# An antibody Fv against a putative Bacillales lipoprotein

The starting design is an antibody Fv that sits across the strands and neighbouring loops of a putative lipoprotein from Bacillales.

Target: MKKIVIPTLSIILLFGCSYEDEQDELGELSSEPLEVEIFLEPDVQVDESVEVETEVTQGGKPVDDAHEVEFEIRVADTEEGIFIEAEPQGDGIYSISYSFAEDGIYEVQSHVTARGMHIMPVETVKVHP

Starting design: VH: EVKLLESGPGLVQPSQTLSLTCTVSGFSLTDKAVSWVRQPPGKGLEWIAAITGAGSTDYNSALKSRLSINRDTSKSQVFLKMNSLQTEDTAIYFCTRMSFGEDGGYWGPGTMVTVSS VL: DIQMTQSPPSLSASLGDKVTITCQASQDIDTALAWYQQKPGKAPRQLIRYASKLVLGTPSRFSGSGSGRDFSFSISNVASEDIASYYCLQFIFLQTFGAGTKLEIK

Predicted structure:
Amino acid sequence: MKKIVIPTLSIILLFGCSYEDEQDELGELSSEPLEVEIFLEPDVQVDESVEVETEVTQGGKPVDDAHEVEFEIRVADTEEGIFIEAEPQGDGIYSISYSFAEDGIYEVQSHVTARGMHIMPVETVKVHP
Amino acid sequence: EVKLLESGPGLVQPSQTLSLTCTVSGFSLTDKAVSWVRQPPGKGLEWIAAITGAGSTDYNSALKSRLSINRDTSKSQVFLKMNSLQTEDTAIYFCTRMSFGEDGGYWGPGTMVTVSS
Amino acid sequence: DIQMTQSPPSLSASLGDKVTITCQASQDIDTALAWYQQKPGKAPRQLIRYASKLVLGTPSRFSGSGSGRDFSFSISNVASEDIASYYCLQFIFLQTFGAGTKLEIK
């Protein structure tokens, strides 16, 4: 159903912030990286209304207190795209409804700010005529 | 129209507790995070605290032991407390709905706090 | 904690010049960087987000670039209304402003 691309940044973003330096304390959940996944059908049709979701968890538990969640949608290999604020759904899920007006290859990137971190995984979607 | 407005005591003495209020309009505090940023006279900007729409809080690590941020969502107010004031805490204090979305967020005009012995 | 080293601390330009300000992060922040303008006596205004993307309403003479640790901000065709202090902000982990750059017109 979905292609989950955890961005290389999620591991890099954990560069020593609260990572492992505090393992002797009661803060072990706060040292866990955020896990951010995008749920989107990899193949969709022009003008089809689809739900684009991102799931935010930490230590296997849902994160419902994100500071900001947006989706960036752009034609693949371009820099210019649109940003759409996602709606919280509970259980760590944030979503939008979207329809692609033109066929092509797109990138959908979530921008999640939560727990003092910013994580931005990317998925590719093919839009068929 | 989104607006934020800070209010505070103006002049306080060292060792006292600072209490600031940010009153917002045009959005619900349960929907958006609000942050505090300060600026000492003639100096740069320093982010100090935030409270999210869900009510969770983040703090600048150097100031965390002296800070608390709270809110009253029914009154559209965010509160910042800072204990054990020192003269170095003299600054303009801004509340802001910071965003990295296309419209770039919203800021209040700031309120000056002077900590004078 | 992530530190932002911003250069230069002050800058003097003539109208019509191109000026460039840099920020260097103490660690990789990908593109999680914004640029702010603060005119004297006013609140800051975000001009650029994600290193290079213009905030709605930002004039096209403003630009930004960079990723990882090294970032640049430029104003082409400097105008008198550009007299301000400029700050970078990292937002990959918590938030840290650079020390700022004061732009004056000579």

The prefixes H: and L: mark the binder's heavy and light chains, each numbered sequentially; unprefixed residues belong to the target. All structures and binding changes come from a computational assessment of predicted interfaces, not from measurement.

The heavy chain meets Asp65, His67, Glu68, Phe83 and Glu85. On the light chain, CDR-L2 covers Phe83, His111 and His118, while CDR-L3 pairs its backbone with Gly116 and His118. Each mutant is compared with the reference, the best design so far.

## The aromatic patch and its surroundings

We begin with H:p.Phe100His + L:p.Asp30Glu + L:p.Tyr50Asn + L:p.Phe91Met. In the reference, the H:Phe100 backbone bonds to Glu68, L:Asp30 touches Met120, and L:Phe91 touches His118. L:Tyr50 lies against Phe83, His111 and His118, hydrogen-bonding to His111. The prediction: probably a far worse binder. No reliable pose emerges, so lost aromatic packing is only a possible explanation.

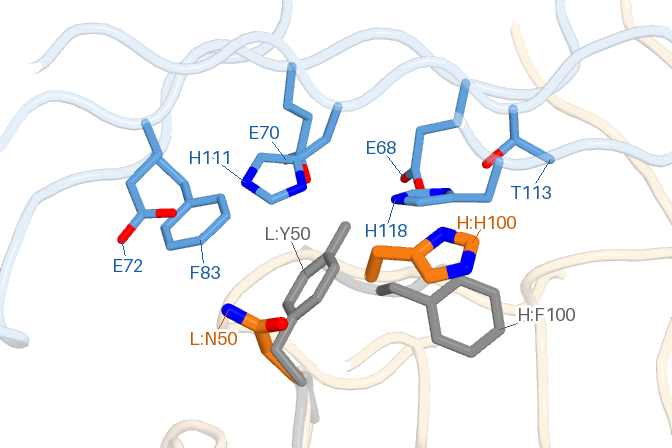
L:p.Tyr50Asn + H:p.Phe100His overlaid on the reference pose near Glu68, Phe83, His111 and His118, with old side chains gray, new ones orange and target residues blue. In every panel, a dashed line is a polar contact in that particular model; the description keeps to bonds found in a majority of the models.

In H:p.Ala54Asp + H:p.Gly101Val + L:p.Phe91Arg + L:p.Ile92Val, the original alanine touches Asp65, the glycine grazes Glu68 and Glu70, and both light-chain residues meet His118. This mutant is expected to bind far less avidly than the reference. Its placement is uncertain, though an acid beside Asp65 and the loss of a ring against His118 could both hurt.

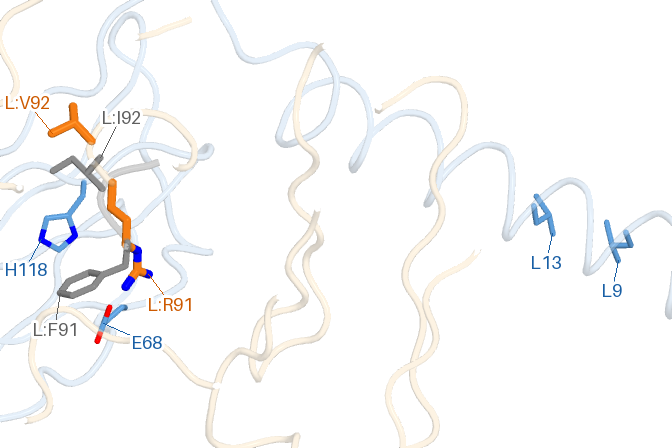
L:p.Ile92Val + L:p.Phe91Arg, shown with Leu9, Leu13, Glu68 and His118.

Now take H:p.Lys32Arg + H:p.Ala33Pro + H:p.Asp58Leu + L:p.Phe93Trp. H:Lys32 forms a salt bridge with Glu85, H:Ala33 touches His67, H:Asp58 skims Arg115 and Gly116, and L:Phe93 rests on Met117. The result is a tighter predicted binder, which becomes the reference.

The pose shifts, leaving H:Arg32 without the salt bridge and only brushing His67, which H:Pro33 still touches. H:Leu58 packs against Arg115 and Gly116, and L:Trp93 covers Gly116 and Met117. Fuller coverage of this target loop may explain the gain, but no substitution is tested alone.

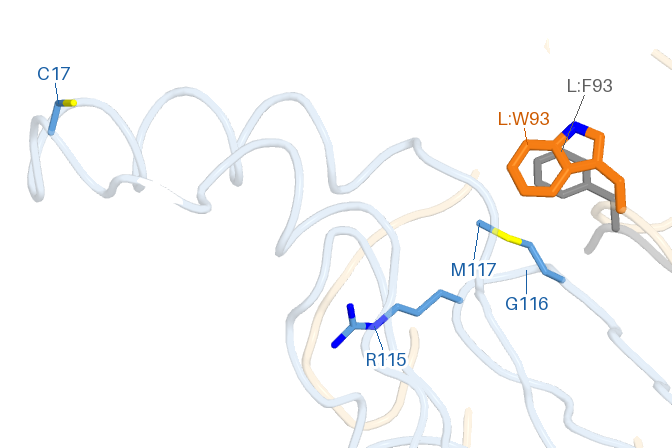
L:p.Phe93Trp, shown with Arg115, Gly116 and Met117.

H:p.Asp31Tyr + L:p.Tyr50His changes an aspartate with no lasting contact and the tyrosine lying on Phe83, His111 and His118. The computed verdict: probably a worse binder. H:Tyr31 also finds no stable partner. In a shifted pose, L:His50 bonds to Glu70 and keeps Phe83 and His111, but loses His118. The smaller ring may cover the patch less well, despite new contacts to His67 and His118 elsewhere.

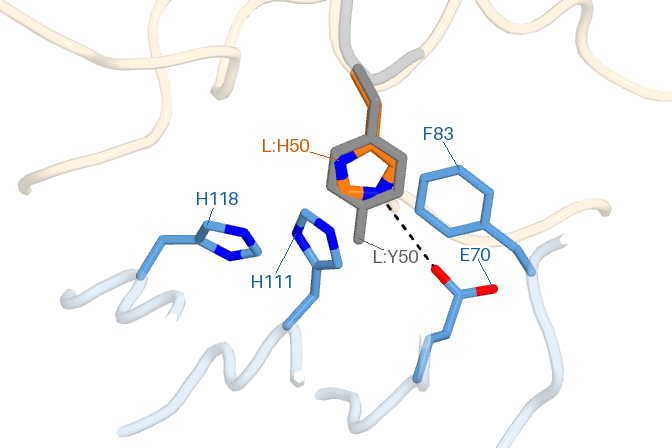
L:p.Tyr50His near Glu70, Phe83, His111 and His118, with the reference overlaid on the mutant's pose.

## The heavy-chain side of the interface

H:p.Leu58Glu alone replaces the leucine lying against Arg115 and Gly116. By prediction, this mutant should bind less avidly than the reference. The binder moves, and H:Glu58 touches Leu29 and bonds to the Gly116 backbone, forming no salt bridge with Arg115. Nonpolar packing seems to suit this site better: a nearby arginine does not guarantee that an acid helps.

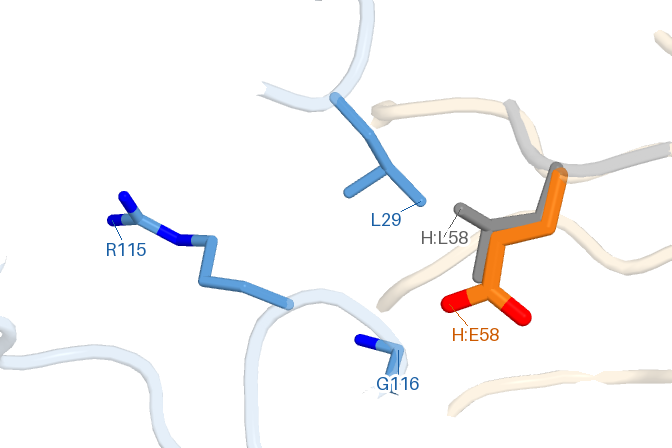
H:p.Leu58Glu near Leu29, Arg115 and Gly116, with the reference overlaid on the mutant's pose.

With H:p.Ser56Gly + H:p.Met98Leu, we evaluate two positions that have no consistent target contact. The resulting binder is modelled as tighter, and both substitutions are carried forward.

H:Gly56 only skims Leu26, Gly27 and Leu29, and H:Leu98 has no firm contact. Their surroundings change, however: as the pose shifts, H:Ala54 packs against Leu26, and H:Ala54 and H:Gly55 form backbone hydrogen bonds with Leu26 and Gly27, respectively. Glycine's small size and flexibility may let CDR-H2 pair with this loop, although H:Leu98 could contribute indirectly.

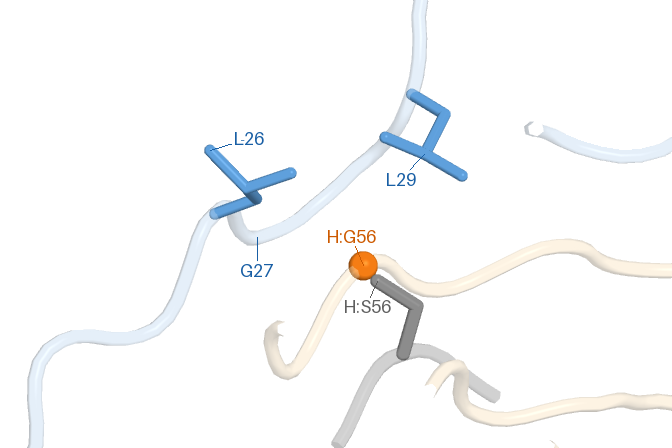
H:p.Ser56Gly, shown with Leu26, Gly27 and Leu29.

H:p.Pro33Ser replaces a proline resting on His67. The prediction: probably a better binder, and so the new reference. H:Ser33 keeps the packing and adds a backbone hydrogen bond to His67. H:Arg32 now packs against that histidine, the H:Leu98 backbone bonds to it, and H:Thr52 bonds to Asp65. Proline lacks an amide hydrogen and constrains the backbone, so serine plausibly frees this network to form. A successful combination can thus contain a residue worth replacing.

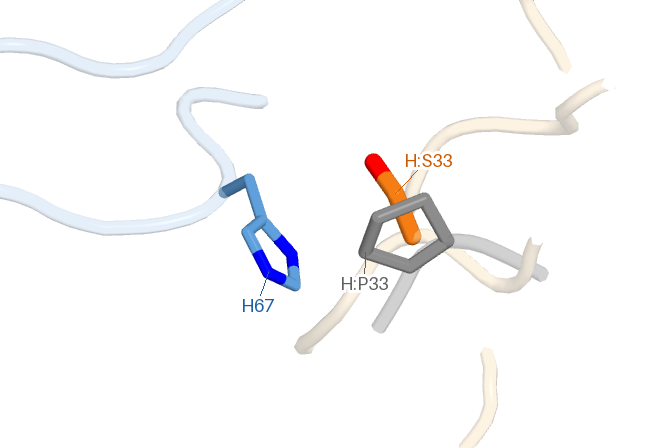
H:p.Pro33Ser, shown with His67.

## The acidic strand and the flanking loops

In H:p.Gly101Leu + L:p.Arg49Ile, the glycine being replaced scarcely reaches Glu68 and Glu70, while the framework arginine forms a salt bridge with Glu70 and lies on Phe83. The mutant is expected to bind less avidly than the reference. H:Leu101 packs against both glutamates and H:Phe100 gains Thr113, but L:Ile49 makes no lasting contact. The added packing probably cannot repay the lost charge pair, and leucine may itself suit the carboxylates poorly.

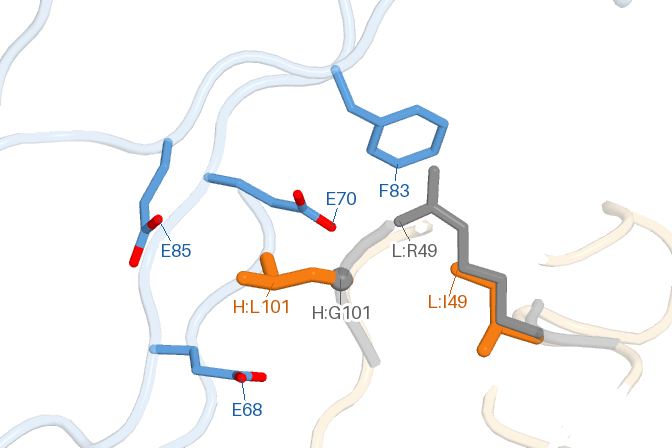
H:p.Gly101Leu + L:p.Arg49Ile, shown with Glu68, Glu70, Phe83 and Glu85.

Consider H:p.Gly55Arg + H:p.Thr57Ile + H:p.Leu58Glu + L:p.Thr31Ile. H:Gly55 bonds to Gly27, and H:Thr57 to the backbone of Gly27, Glu28 and Leu29. H:Leu58 touches Leu29 and Arg115, while L:Thr31 grazes Met120. The result is a far looser predicted binder.

The Gly27 bonds survive, but H:Ile57 loses those to Glu28 and Leu29, H:Ala54 leaves Leu26, and H:Thr52 loses its Asp65 bond. Gains include H:Arg55 and H:Ile57 on Leu26, H:Glu58 bonding to Gly116, and L:Ile31 on Met120. Disrupted loop pairing is a likely cost, alongside a glutamate already disfavored on its own.

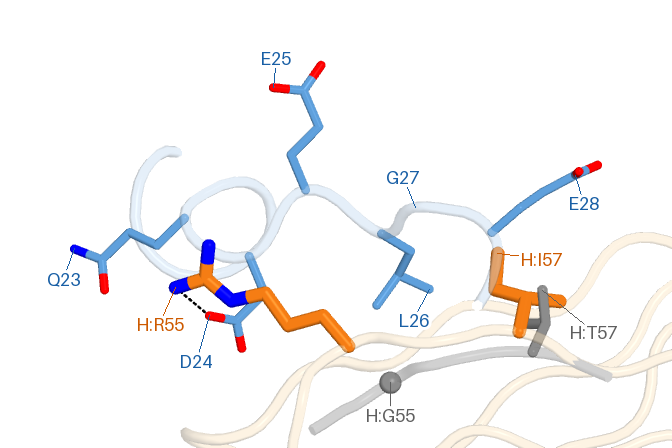
H:p.Thr57Ile + H:p.Gly55Arg, shown with the target segment from Gln23 to Glu28.

H:p.Ser99Asn + L:p.Ala32Phe alters a serine hydrogen-bonded to Glu68 and an alanine just within reach of Met120. The computed verdict: probably a far worse binder. The complex cannot be modelled with confidence. Both side chains grow, so crowding is plausible, but neither can be singled out.

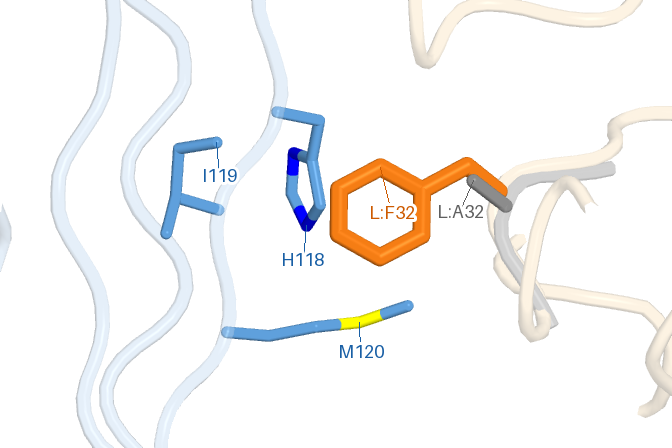
L:p.Ala32Phe overlaid on the reference pose near His118, Ile119 and Met120.

Next is H:p.Arg32His + H:p.Gly55Met + H:p.Phe100Arg + L:p.Arg49Ala. H:Arg32 touches His67 and pairs with Glu85, while L:Arg49 touches Phe83 and pairs with Glu70. The H:Gly55 and H:Phe100 backbones bond to Gly27 and Glu68, respectively. This mutant is predicted to bind far less avidly than the reference. There is no dependable pose to inspect, but removing both arginines from an acidic surface is a reasonable suspect.

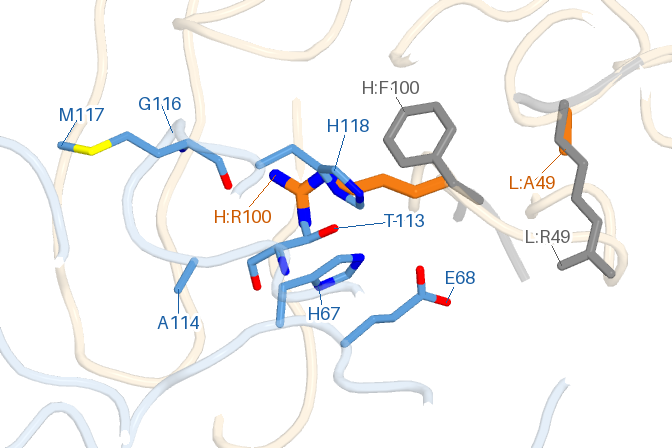
H:p.Phe100Arg + L:p.Arg49Ala overlaid on the reference pose, with His67, Glu68, Thr113 and His118.

L:p.Arg49Asp changes only the arginine that meets Glu70 and Phe83. The resulting binder is computed to be far looser than the reference, and its position is unresolved. Here the cost belongs to one site. Aspartate probably turns attraction to Glu70 into repulsion, and offers little to pack against Phe83.

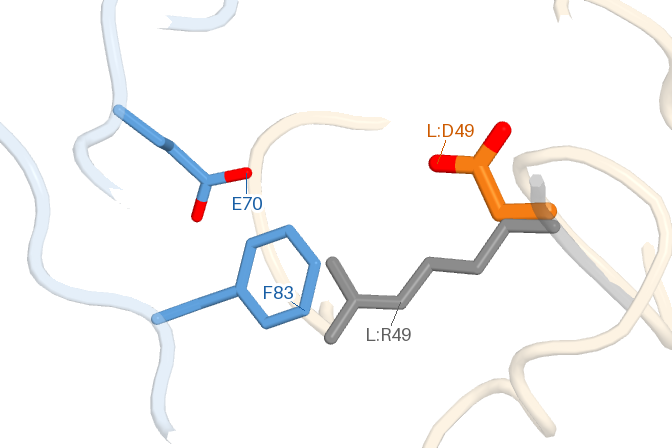
L:p.Arg49Asp overlaid on the reference pose near Glu70 and Phe83.

## The CDR-H2 turn and the central contacts

H:p.Gly56Trp + H:p.Gly101Arg + L:p.Asp30Val + L:p.Arg49Leu spans the interface. H:Gly56 skims the Leu26 loop, H:Gly101 grazes Glu68 and Glu70, L:Asp30 touches Met120, and L:Arg49 meets Glu70 and Phe83. The prediction: probably a far worse binder.

In a shifted pose, H:Trp56 contacts Leu26, Glu28, Leu29 and Arg115, H:Arg101 forms salt bridges with Glu68 and Glu85, and L:Val30 keeps Met120. Yet L:Leu49 disengages, H:Ala54 leaves Leu26, and H:Thr52 loses its Asp65 bond. Attractive new contacts apparently fail to replace the established ones.

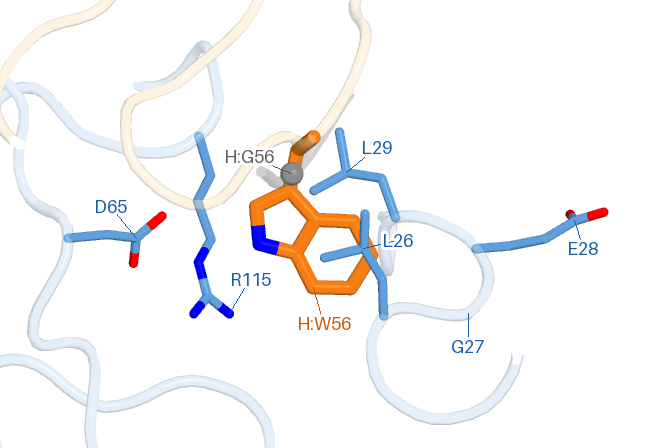
H:p.Gly56Trp, shown with Leu26, Gly27, Glu28, Leu29, Asp65 and Arg115.

In H:p.Ser99Asp + H:p.Phe100Asn + L:p.Tyr50Ile + L:p.Phe91Trp, both original heavy-chain residues bond to Glu68. Both light-chain rings touch His118, and the tyrosine also meets Phe83 and His111. The mutant is expected to bind far less avidly than the reference. Without a trustworthy pose, we can only suspect repulsion from Glu68 and disturbed aromatic packing.

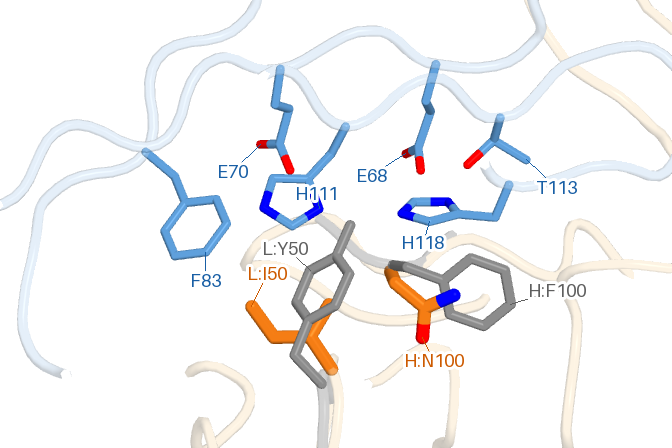
L:p.Tyr50Ile + H:p.Phe100Asn overlaid on the reference pose near Glu68, Phe83, His111 and His118.

H:p.Gly55Leu + H:p.Gly56Arg replaces adjacent glycines, the first bonded to Gly27 and the second brushing Leu26, Gly27 and Leu29. The result is a looser predicted binder. H:Leu55 loses the backbone bond, and H:Arg56 presses against the like-charged Arg115. H:Ala54 also leaves Leu26, and H:Thr57 loses its Glu28 bond. Bulk and repulsion may together pry the loops apart.

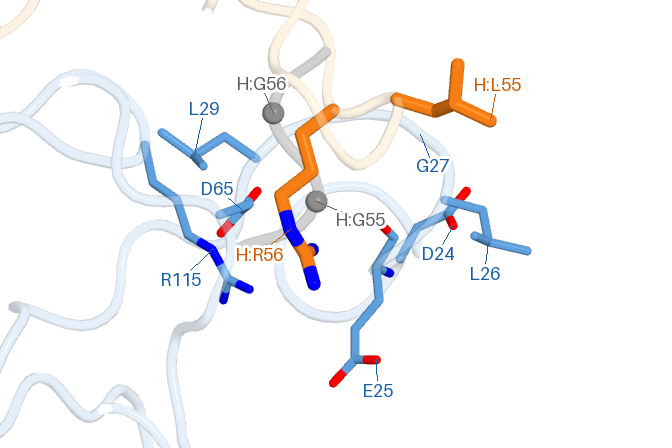
H:p.Gly56Arg + H:p.Gly55Leu, shown with Leu26, Gly27, Leu29 and Arg115.

Now consider H:p.Arg32Gln + H:p.Ala54Asn + L:p.Phe91Leu + L:p.Trp93Phe. H:Arg32 meets His67 and Glu85, H:Ala54 meets Leu26 and Asp65, L:Phe91 lies on His118, and L:Trp93 covers Ser31, Gly116 and Met117. The computed verdict: probably a far worse binder.

H:Gln32 bonds to His67 but lacks the Glu85 salt bridge, while H:Asn54 preserves the alanine's contacts. L:Leu91 only grazes Met117 and His118, and L:Phe93 loses Gly116. The lost charge and reduced aromatic surface probably outweigh packing gained elsewhere on His67 and His118.

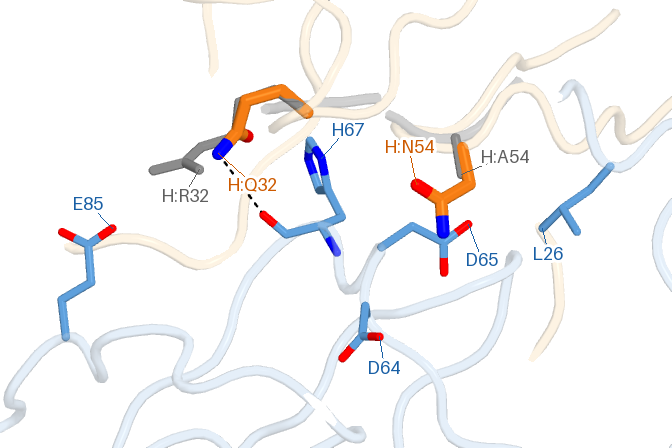
H:p.Ala54Asn + H:p.Arg32Gln, shown with Leu26, Asp65, His67 and Glu85.

## The interface as a whole

The best design is the reference established by H:p.Pro33Ser, predicted to bind far better than the start. Its net substitutions are H:p.Lys32Arg + H:p.Ala33Ser + H:p.Ser56Gly + H:p.Asp58Leu + H:p.Met98Leu + L:p.Phe93Trp, and its interface is modelled with confidence.

Final design: VH: EVKLLESGPGLVQPSQTLSLTCTVSGFSLTDRSVSWVRQPPGKGLEWIAAITGAGGTLYNSALKSRLSINRDTSKSQVFLKMNSLQTEDTAIYFCTRLSFGEDGGYWGPGTMVTVSS VL: DIQMTQSPPSLSASLGDKVTITCQASQDIDTALAWYQQKPGKAPRQLIRYASKLVLGTPSRFSGSGSGRDFSFSISNVASEDIASYYCLQFIWLQTFGAGTKLEIK

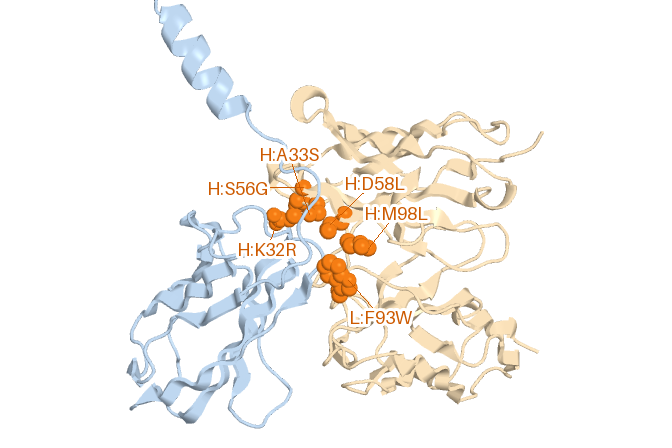
The whole final complex, with the target pale blue, the binder pale orange and side chains that differ from the start as orange spheres.

The predictions favor a binder that answers this target's acids with well-placed positive charges. The clearest case is L:Arg49 at Glu70. H:Arg32 pairs with Glu85, and the untested L:Lys53, H:Lys64 and H:Arg71 pair with Glu72, Glu28 and Glu25, respectively.

They also favor close backbone contact. Small residues at H:Ala54, H:Gly55 and H:Gly56, together with H:Thr57, suit the loop from Leu26 to Leu29. H:Ser33 and H:Leu98 bond to His67, H:Ser99 and H:Phe100 to Glu68, and CDR-L3 to Gly116 and His118. For packing, the preferred design keeps aromatic L:Tyr50, L:Phe91 and L:Trp93 over Phe83, His111, Met117 and His118, with nonpolar H:Leu58 against Leu29 and Arg115.

Single substitutions argue against an acid in place of L:Arg49 or H:Leu58, and against proline in place of H:Ser33. With less certainty, because the changes come in groups, the predictions also disfavor bulk in the CDR-H2 turn or at H:Gly101, and any shrinking of the light chain's aromatic contacts.